Side-chain swaps in a nanobody against a Bacillaceae HMA domain-containing protein

Target, an HMA domain-containing protein from Bacillaceae: MMKAVLQIEPLGCAGCVKKIEDHLSQLNGVKSVNVFPQLGKVRMVFDQTKVNEERLEKTMSTLGFPVISIRN

Starting nanobody binder, numbered sequentially along the chain: QVQLQESGGGLVQAGGSLRLSCAKSGRTDGLLYMGWFRQAPGKEREFVAAIIRSKDRTNYADSVKGRFTILRDKGMNTAYLQMNSLEPEDTAVYYCAALFKSEDGGLPRRFWGQGTQVTVSS

Modelled complex:
């Protein structure tokens, strides 16, 4: 299991948090997703043998929130 | 103050190509990414492509991957969107976006251009 914090822009949109949580949680290998909208941070726990950081980043970008950086 | 100016939109036949440009001004530091979104009539604005300043990472929407390429100049003062194999479904207003760090340790802020119309006819 790996932990990562994805940095994105701060979120002000109603439903943006839920959209992020739902799409990331549907990915195979994702154990938990915690969104901190005022900070623009998404804390994740995932199985690195099933999903990688590139897949997480692409999912976020497709939702409209390009990932600025990832901290492990 | 950050300003973004798009250009290069227009009318093109299906299968054709266009290159959009976005010039930023107002700040020379703190840029985190530049990117493109688009909005078709009656639809929400959707992500198209982004280039992240850190390591020049690029990301594309699935609908444009392989057809569109996001590019930049060396200073990242201009971002480009090369659009090849255009389809009528690509018809939209294309908006440039840029995300900047706060100058005083606050939260990053995203800026938008005014948009440029791209129309793809059959």
């Amino acid at each position: 299991m790996m932990k990562a914090v994805l940095q994105i822009e701060p979120l002000g949109c109603a439903g943006c948090v839920k959209k992020i949580e739902d799409h990331l949680s549907q990915l195979n290998g994702v154990k938990s997703v915690n969104v901190f909208p005022q900070l623009g941070k998404v804390r994740m726990v995932f199985d690195q043998t099933k999903v990688n950081e590139e897949r997480l980043e692409k999912t976020m970008s497709t939702l409209g929130f390009p990932v600025i950086s990832i901290r492990n | 103050q950050v300003q973004l100016q798009e250009s290069g939109g227009g009318l093109v036949q299906a299968g054709g190509s266009l290159r959009l440009s976005c010039a930023k001004s107002g700040r020379t530091d703190g840029l985190l990414y530049m990117g493109w979104f688009r909005q078709a009539p009656g639809k929400e604005r959707e992500f198209v492509a982004a280039i992240i300043r850190s390591k020049d990472r690029t990301n594309y929407a699935d609908s444009v991957k392989g057809r569109f390429t996001i590019l930049r100049d060396k200073g990242m003062n201009t971002a480009y969107l090369q659009m090849n194999s255009l389809e009528p479904e690509d018809t939209a207003v294309y908006y440039c976006a840029a995300l900047f760090k706060s100058e005083d340790g606050g939260l990053p802020r995203r800026f938008w251009g005014q948009g440029t119309q791209v129309t793809v006819s059959s």

All structures and binding outcomes were computed predictions, not measurements.

Variant 1. N59D changed a binder CDR2 residue that lay against target helix residues E57 and S61. The predicted result was a large loss of affinity relative to the starting design, which remained the template. No reliable binding pose emerged. The new carboxylate was probably repelled by target E57.

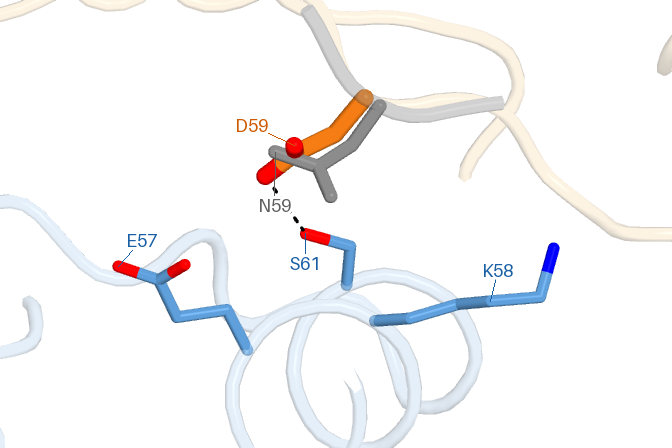
N59D near target E57, K58 and S61, with the old side chain gray, the new one orange and target residues blue. Here and below, any dashes link polar atoms that lie close in one sampled model; a bond that most other predictions lack is treated as absent in the text.

Variant 2. Y33F removed the hydroxyl from a CDR1 ring resting on target P66. Introduced into the binder, it improved predicted affinity, and this variant became the template. F33 still touched P66, while binder R110 stopped packing against target E9 but kept their salt bridge. A fully nonpolar ring may have suited the proline's surroundings better.

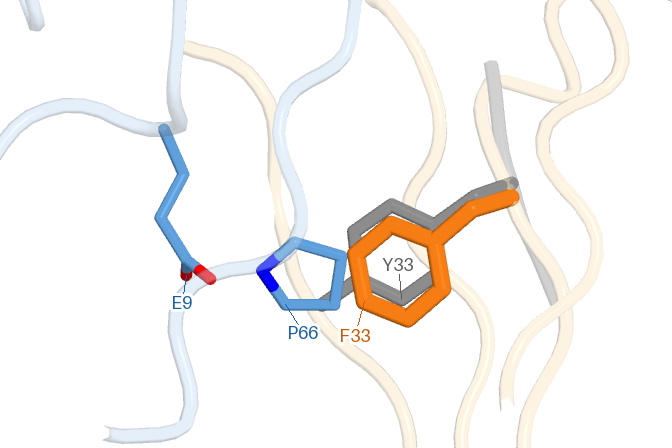
Y33F with target E9 and P66.

Variant 3. S54V and R57T altered CDR2, where S54 grazed target I68 and R57 formed a salt bridge with target E57. After these swaps, predicted affinity was far lower than the template's. V54 still only grazed I68, and T57 had no consistent partner. The lost charge pair was the likelier cause, although neither swap was tested alone.

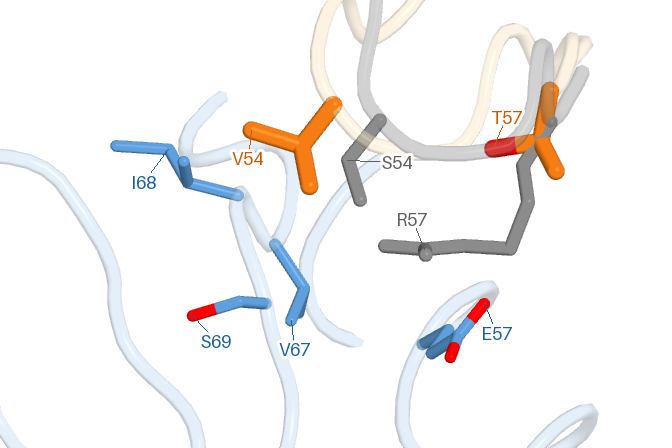
R57T and S54V with target E57, V67, I68 and S69.

Variant 4. F33Y restored the tyrosine over target P66, and P108I replaced a CDR3 proline touching target P10. The modelled interface was far worse than the template's, with no dependable pose. Reversing the earlier gain probably contributed, and a branched residue in place of proline may have reshaped the loop.

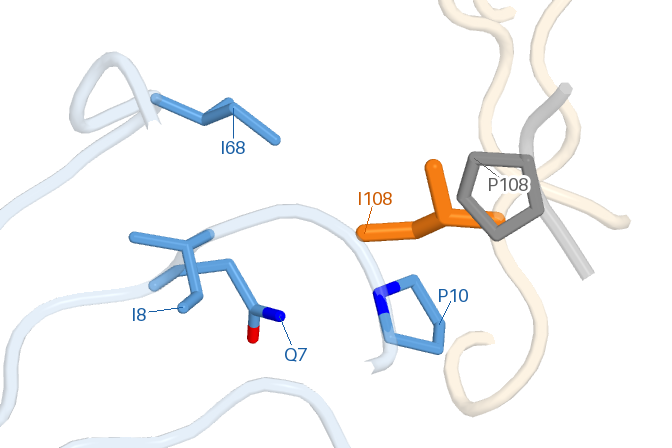
P108I with target Q7, I8, P10 and I68.

Variant 5. A50K and L107I changed binder residues that contacted target P66 and P10, respectively. The prediction pointed to a large loss of affinity, and the complex could not be placed with confidence. A long, charged lysine plausibly fitted poorly where a methyl group had met P66, but L107I could also have been responsible.

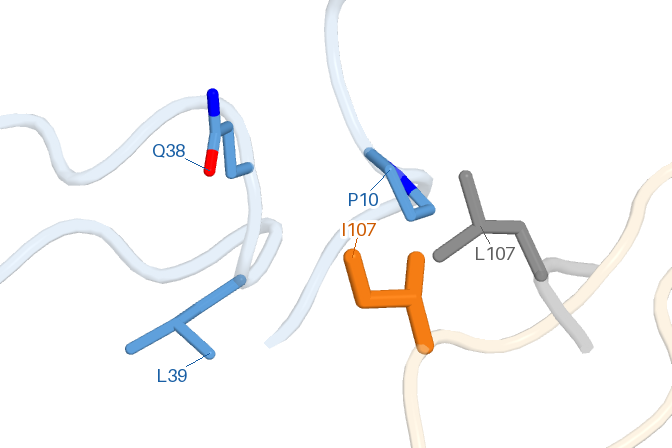
L107I with target P10, Q38 and L39.

Variant 6. R57S replaced the binder's salt-bridge partner for target E57, and L107I again altered the leucine on target P10. Together they severely compromised predicted affinity. No convincing pose was found. Serine could not supply arginine's charge or reach, though the share due to L107I remained unknown.

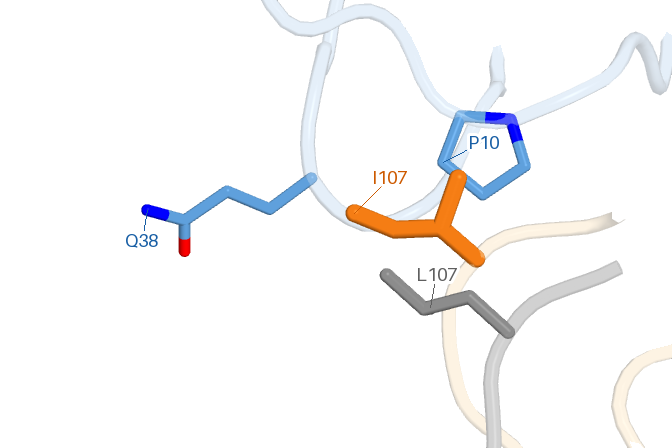
L107I with target P10 and Q38, the variant overlaid on the earlier design's pose.

Variant 7. E103D shortened a CDR3 residue with no stable target contact, and P108M replaced the proline on target P10. After these swaps, predicted affinity was higher, and both were carried into the new template. M108 spread across target Q7, E9, P10 and I68, while binder L107 left P10 and D103 stayed unengaged. The flexible methionine's broader packing probably explained the gain, although it was not isolated from E103D.

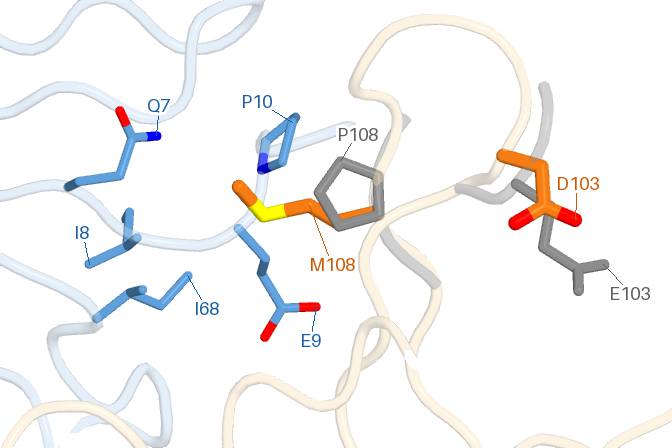
P108M and E103D with target Q7, I8, E9, P10 and I68.

Variant 8. R57V replaced an arginine that, in the template, paired with target E57 and hydrogen-bonded to the backbone of target V67 and I68. The computed interface was much poorer than the template's. V57 made no lasting contact, and binder A50 lost target P66. Binder K55 took up a salt bridge with E57 and binder S54 bonded to the I68 backbone, but these apparently could not substitute for one arginine linking the helix to the neighboring backbone.

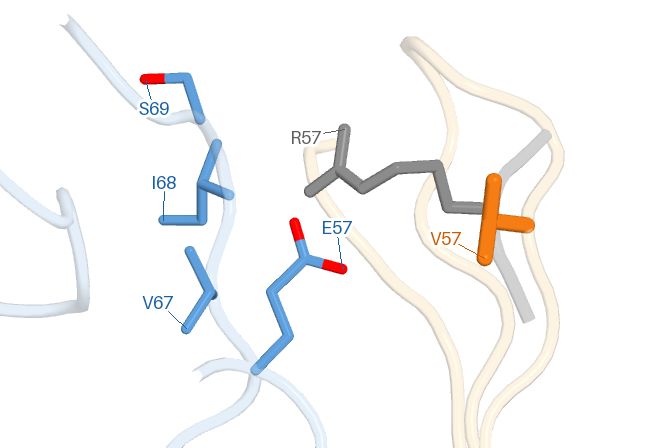
R57V with target E57, V67, I68 and S69.

Variant 9. I52F enlarged a CDR2 residue on target I68, and M108P reverted the methionine covering target Q7, E9, P10 and I68. A large drop in affinity was predicted. F52 reached P66, V67 and I68, whereas P108 touched only P10, rejoined there by binder L107. Binder F47 shifted from target T62 to P66, and binder R57 and N59 lost some packing on the helix. The bulky ring may have displaced the binder, compounding the loss of methionine.

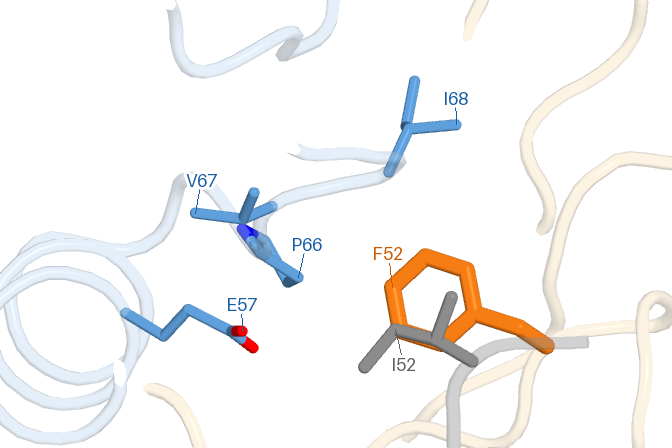
I52F with target E57, P66, V67 and I68.

Variant 10. F33Y and I52V changed the binder residues on target P66 and I68, respectively. The pair greatly weakened predicted binding. Both contacts survived, but binder F47 moved from target T62 to G64 and P66, binder F37 lost G64, and binder R57 lost its bond to the V67 backbone. The returning hydroxyl, the shorter valine or both may have unsettled the fit.

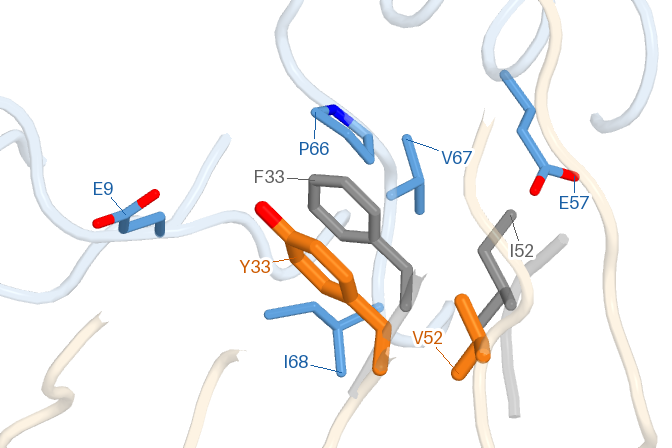
I52V and F33Y with target E9, E57, P66, V67 and I68.

Variant 11. F33L removed the ring over target P66, and L99N replaced a CDR3 leucine lying against target E9 and I68. Afterwards, expected affinity was far below the template's, and the pose was unresolved. Both swaps reduced nonpolar surface, which probably weakened packing around P66 and I68.

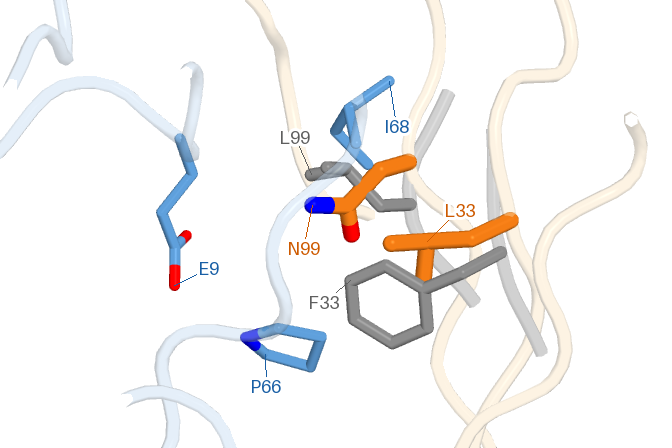
L99N and F33L with target E9, P66 and I68.

Variant 12. R110K changed a CDR3 arginine that formed a salt bridge with target E9 and a hydrogen bond to the target G64 backbone. The predicted interface was far inferior to the template's. K110 kept the salt bridge but not the backbone bond. Binder M108 also lost E9, and binder F47 slid from target T62 to P66. Charge alone seemed insufficient, probably because arginine's broad guanidinium group could engage both partners at once.

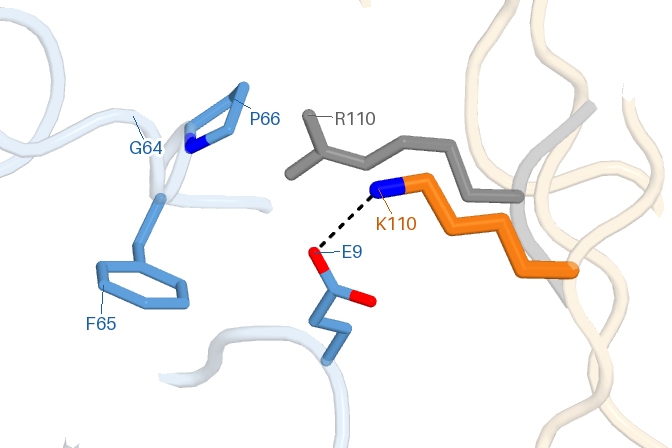
R110K with target E9, G64, F65 and P66.

Variant 13. I52M replaced the isoleucine on target I68, alongside R110K at the link to target E9 and G64. The calculation indicated a steep loss of affinity and yielded no trustworthy pose. R110K had been sufficient for a large predicted loss, so the effect of I52M was unclear.

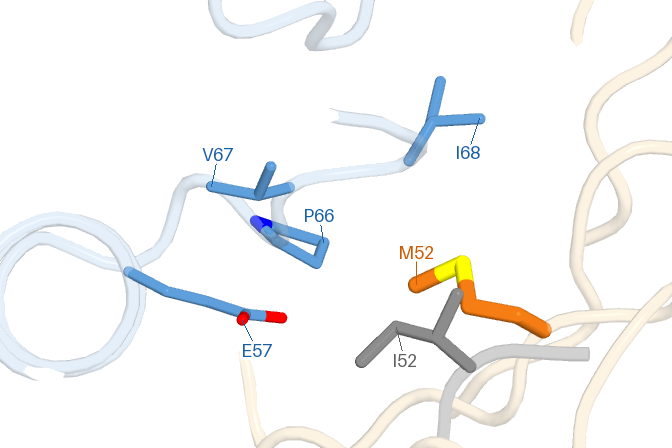
I52M with target E57, P66, V67 and I68.

Variant 14. F33K and I52S put polar side chains in place of the binder residues on target P66 and I68. Introduced together, they sharply reduced predicted affinity. No credible pose remained, probably because neither lysine nor serine could provide comparable cover for these nonpolar residues.

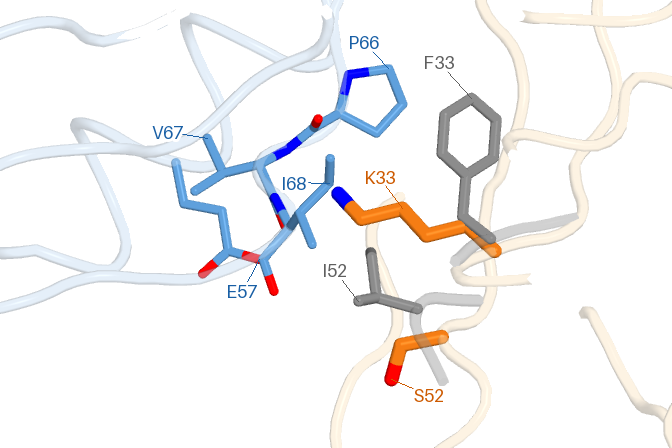
I52S and F33K with target E57, P66, V67 and I68, the variant overlaid on the earlier design's pose.

Variant 15. R57N substituted a neutral amide for the arginine joining target E57 to the V67 and I68 backbone. After this swap, computed affinity was much lower, and the binder's placement was uncertain. Asparagine can donate hydrogen bonds but, like threonine, serine and valine, presumably lacked the necessary length and charge.

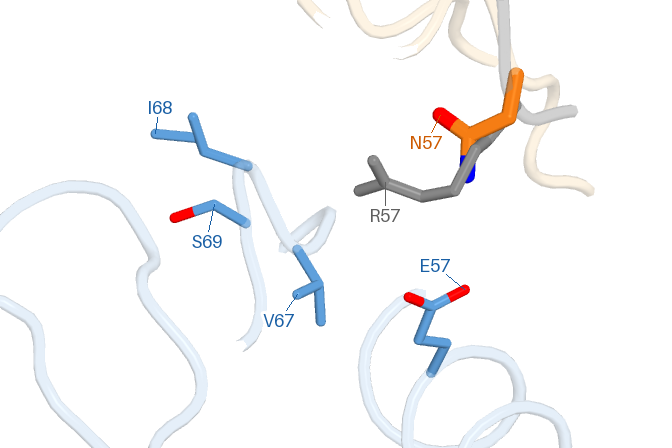
R57N with target E57, V67, I68 and S69.

Variant 16. L99N alone replaced the leucine against target E9 and I68. The modelled interaction was far worse than the template's, with no well-defined pose. A similarly sized polar side chain thus appeared unable to replace leucine's hydrophobic packing, and this swap could have accounted for variant 11 by itself.

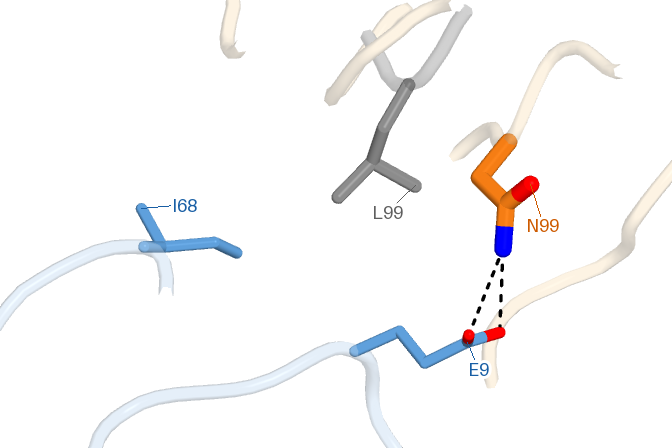
L99N with target E9 and I68.

The best design was variant 7, carrying Y33F, E103D and P108M. It was predicted to bind far better than the starting design, with moderate confidence in the modelled interface.

Final sequence: QVQLQESGGGLVQAGGSLRLSCAKSGRTDGLLFMGWFRQAPGKEREFVAAIIRSKDRTNYADSVKGRFTILRDKGMNTAYLQMNSLEPEDTAVYYCAALFKSDDGGLMRRFWGQGTQVTVSS

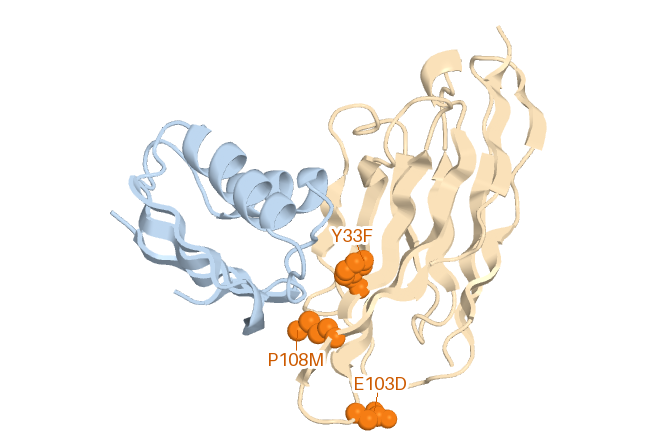
The final complex, with the target pale blue, the binder pale orange and side chains differing from the start as orange spheres.

Overall, the predictions favored nonpolar cover for target P66 and I68. Binder F33 and A50 met P66, while L32, I52, L99 and M108 surrounded I68. Phenylalanine outperformed tyrosine at position 33, leucine outperformed asparagine at 99, and methionine at 108 appeared useful for reaching target Q7, E9 and P10 as well. Binder F37 on target G64, F47 on S61 and T62, and the salt bridge from D62 to K58 completed the surface but were not varied.

The predictions also favored arginine at binder positions 57 and 110, each pairing with a target glutamate (E57 or E9) while bonding to exposed backbone, and neutral asparagine at 59 beside target E57 and S61. They disfavored an acid at 59, shorter neutral residues at 57, lysine at 110 and polar groups against the P66 and I68 patch. Swaps at 50, 52 and 107 appeared only in unfavorable pairs, so the case for keeping those residues was less certain.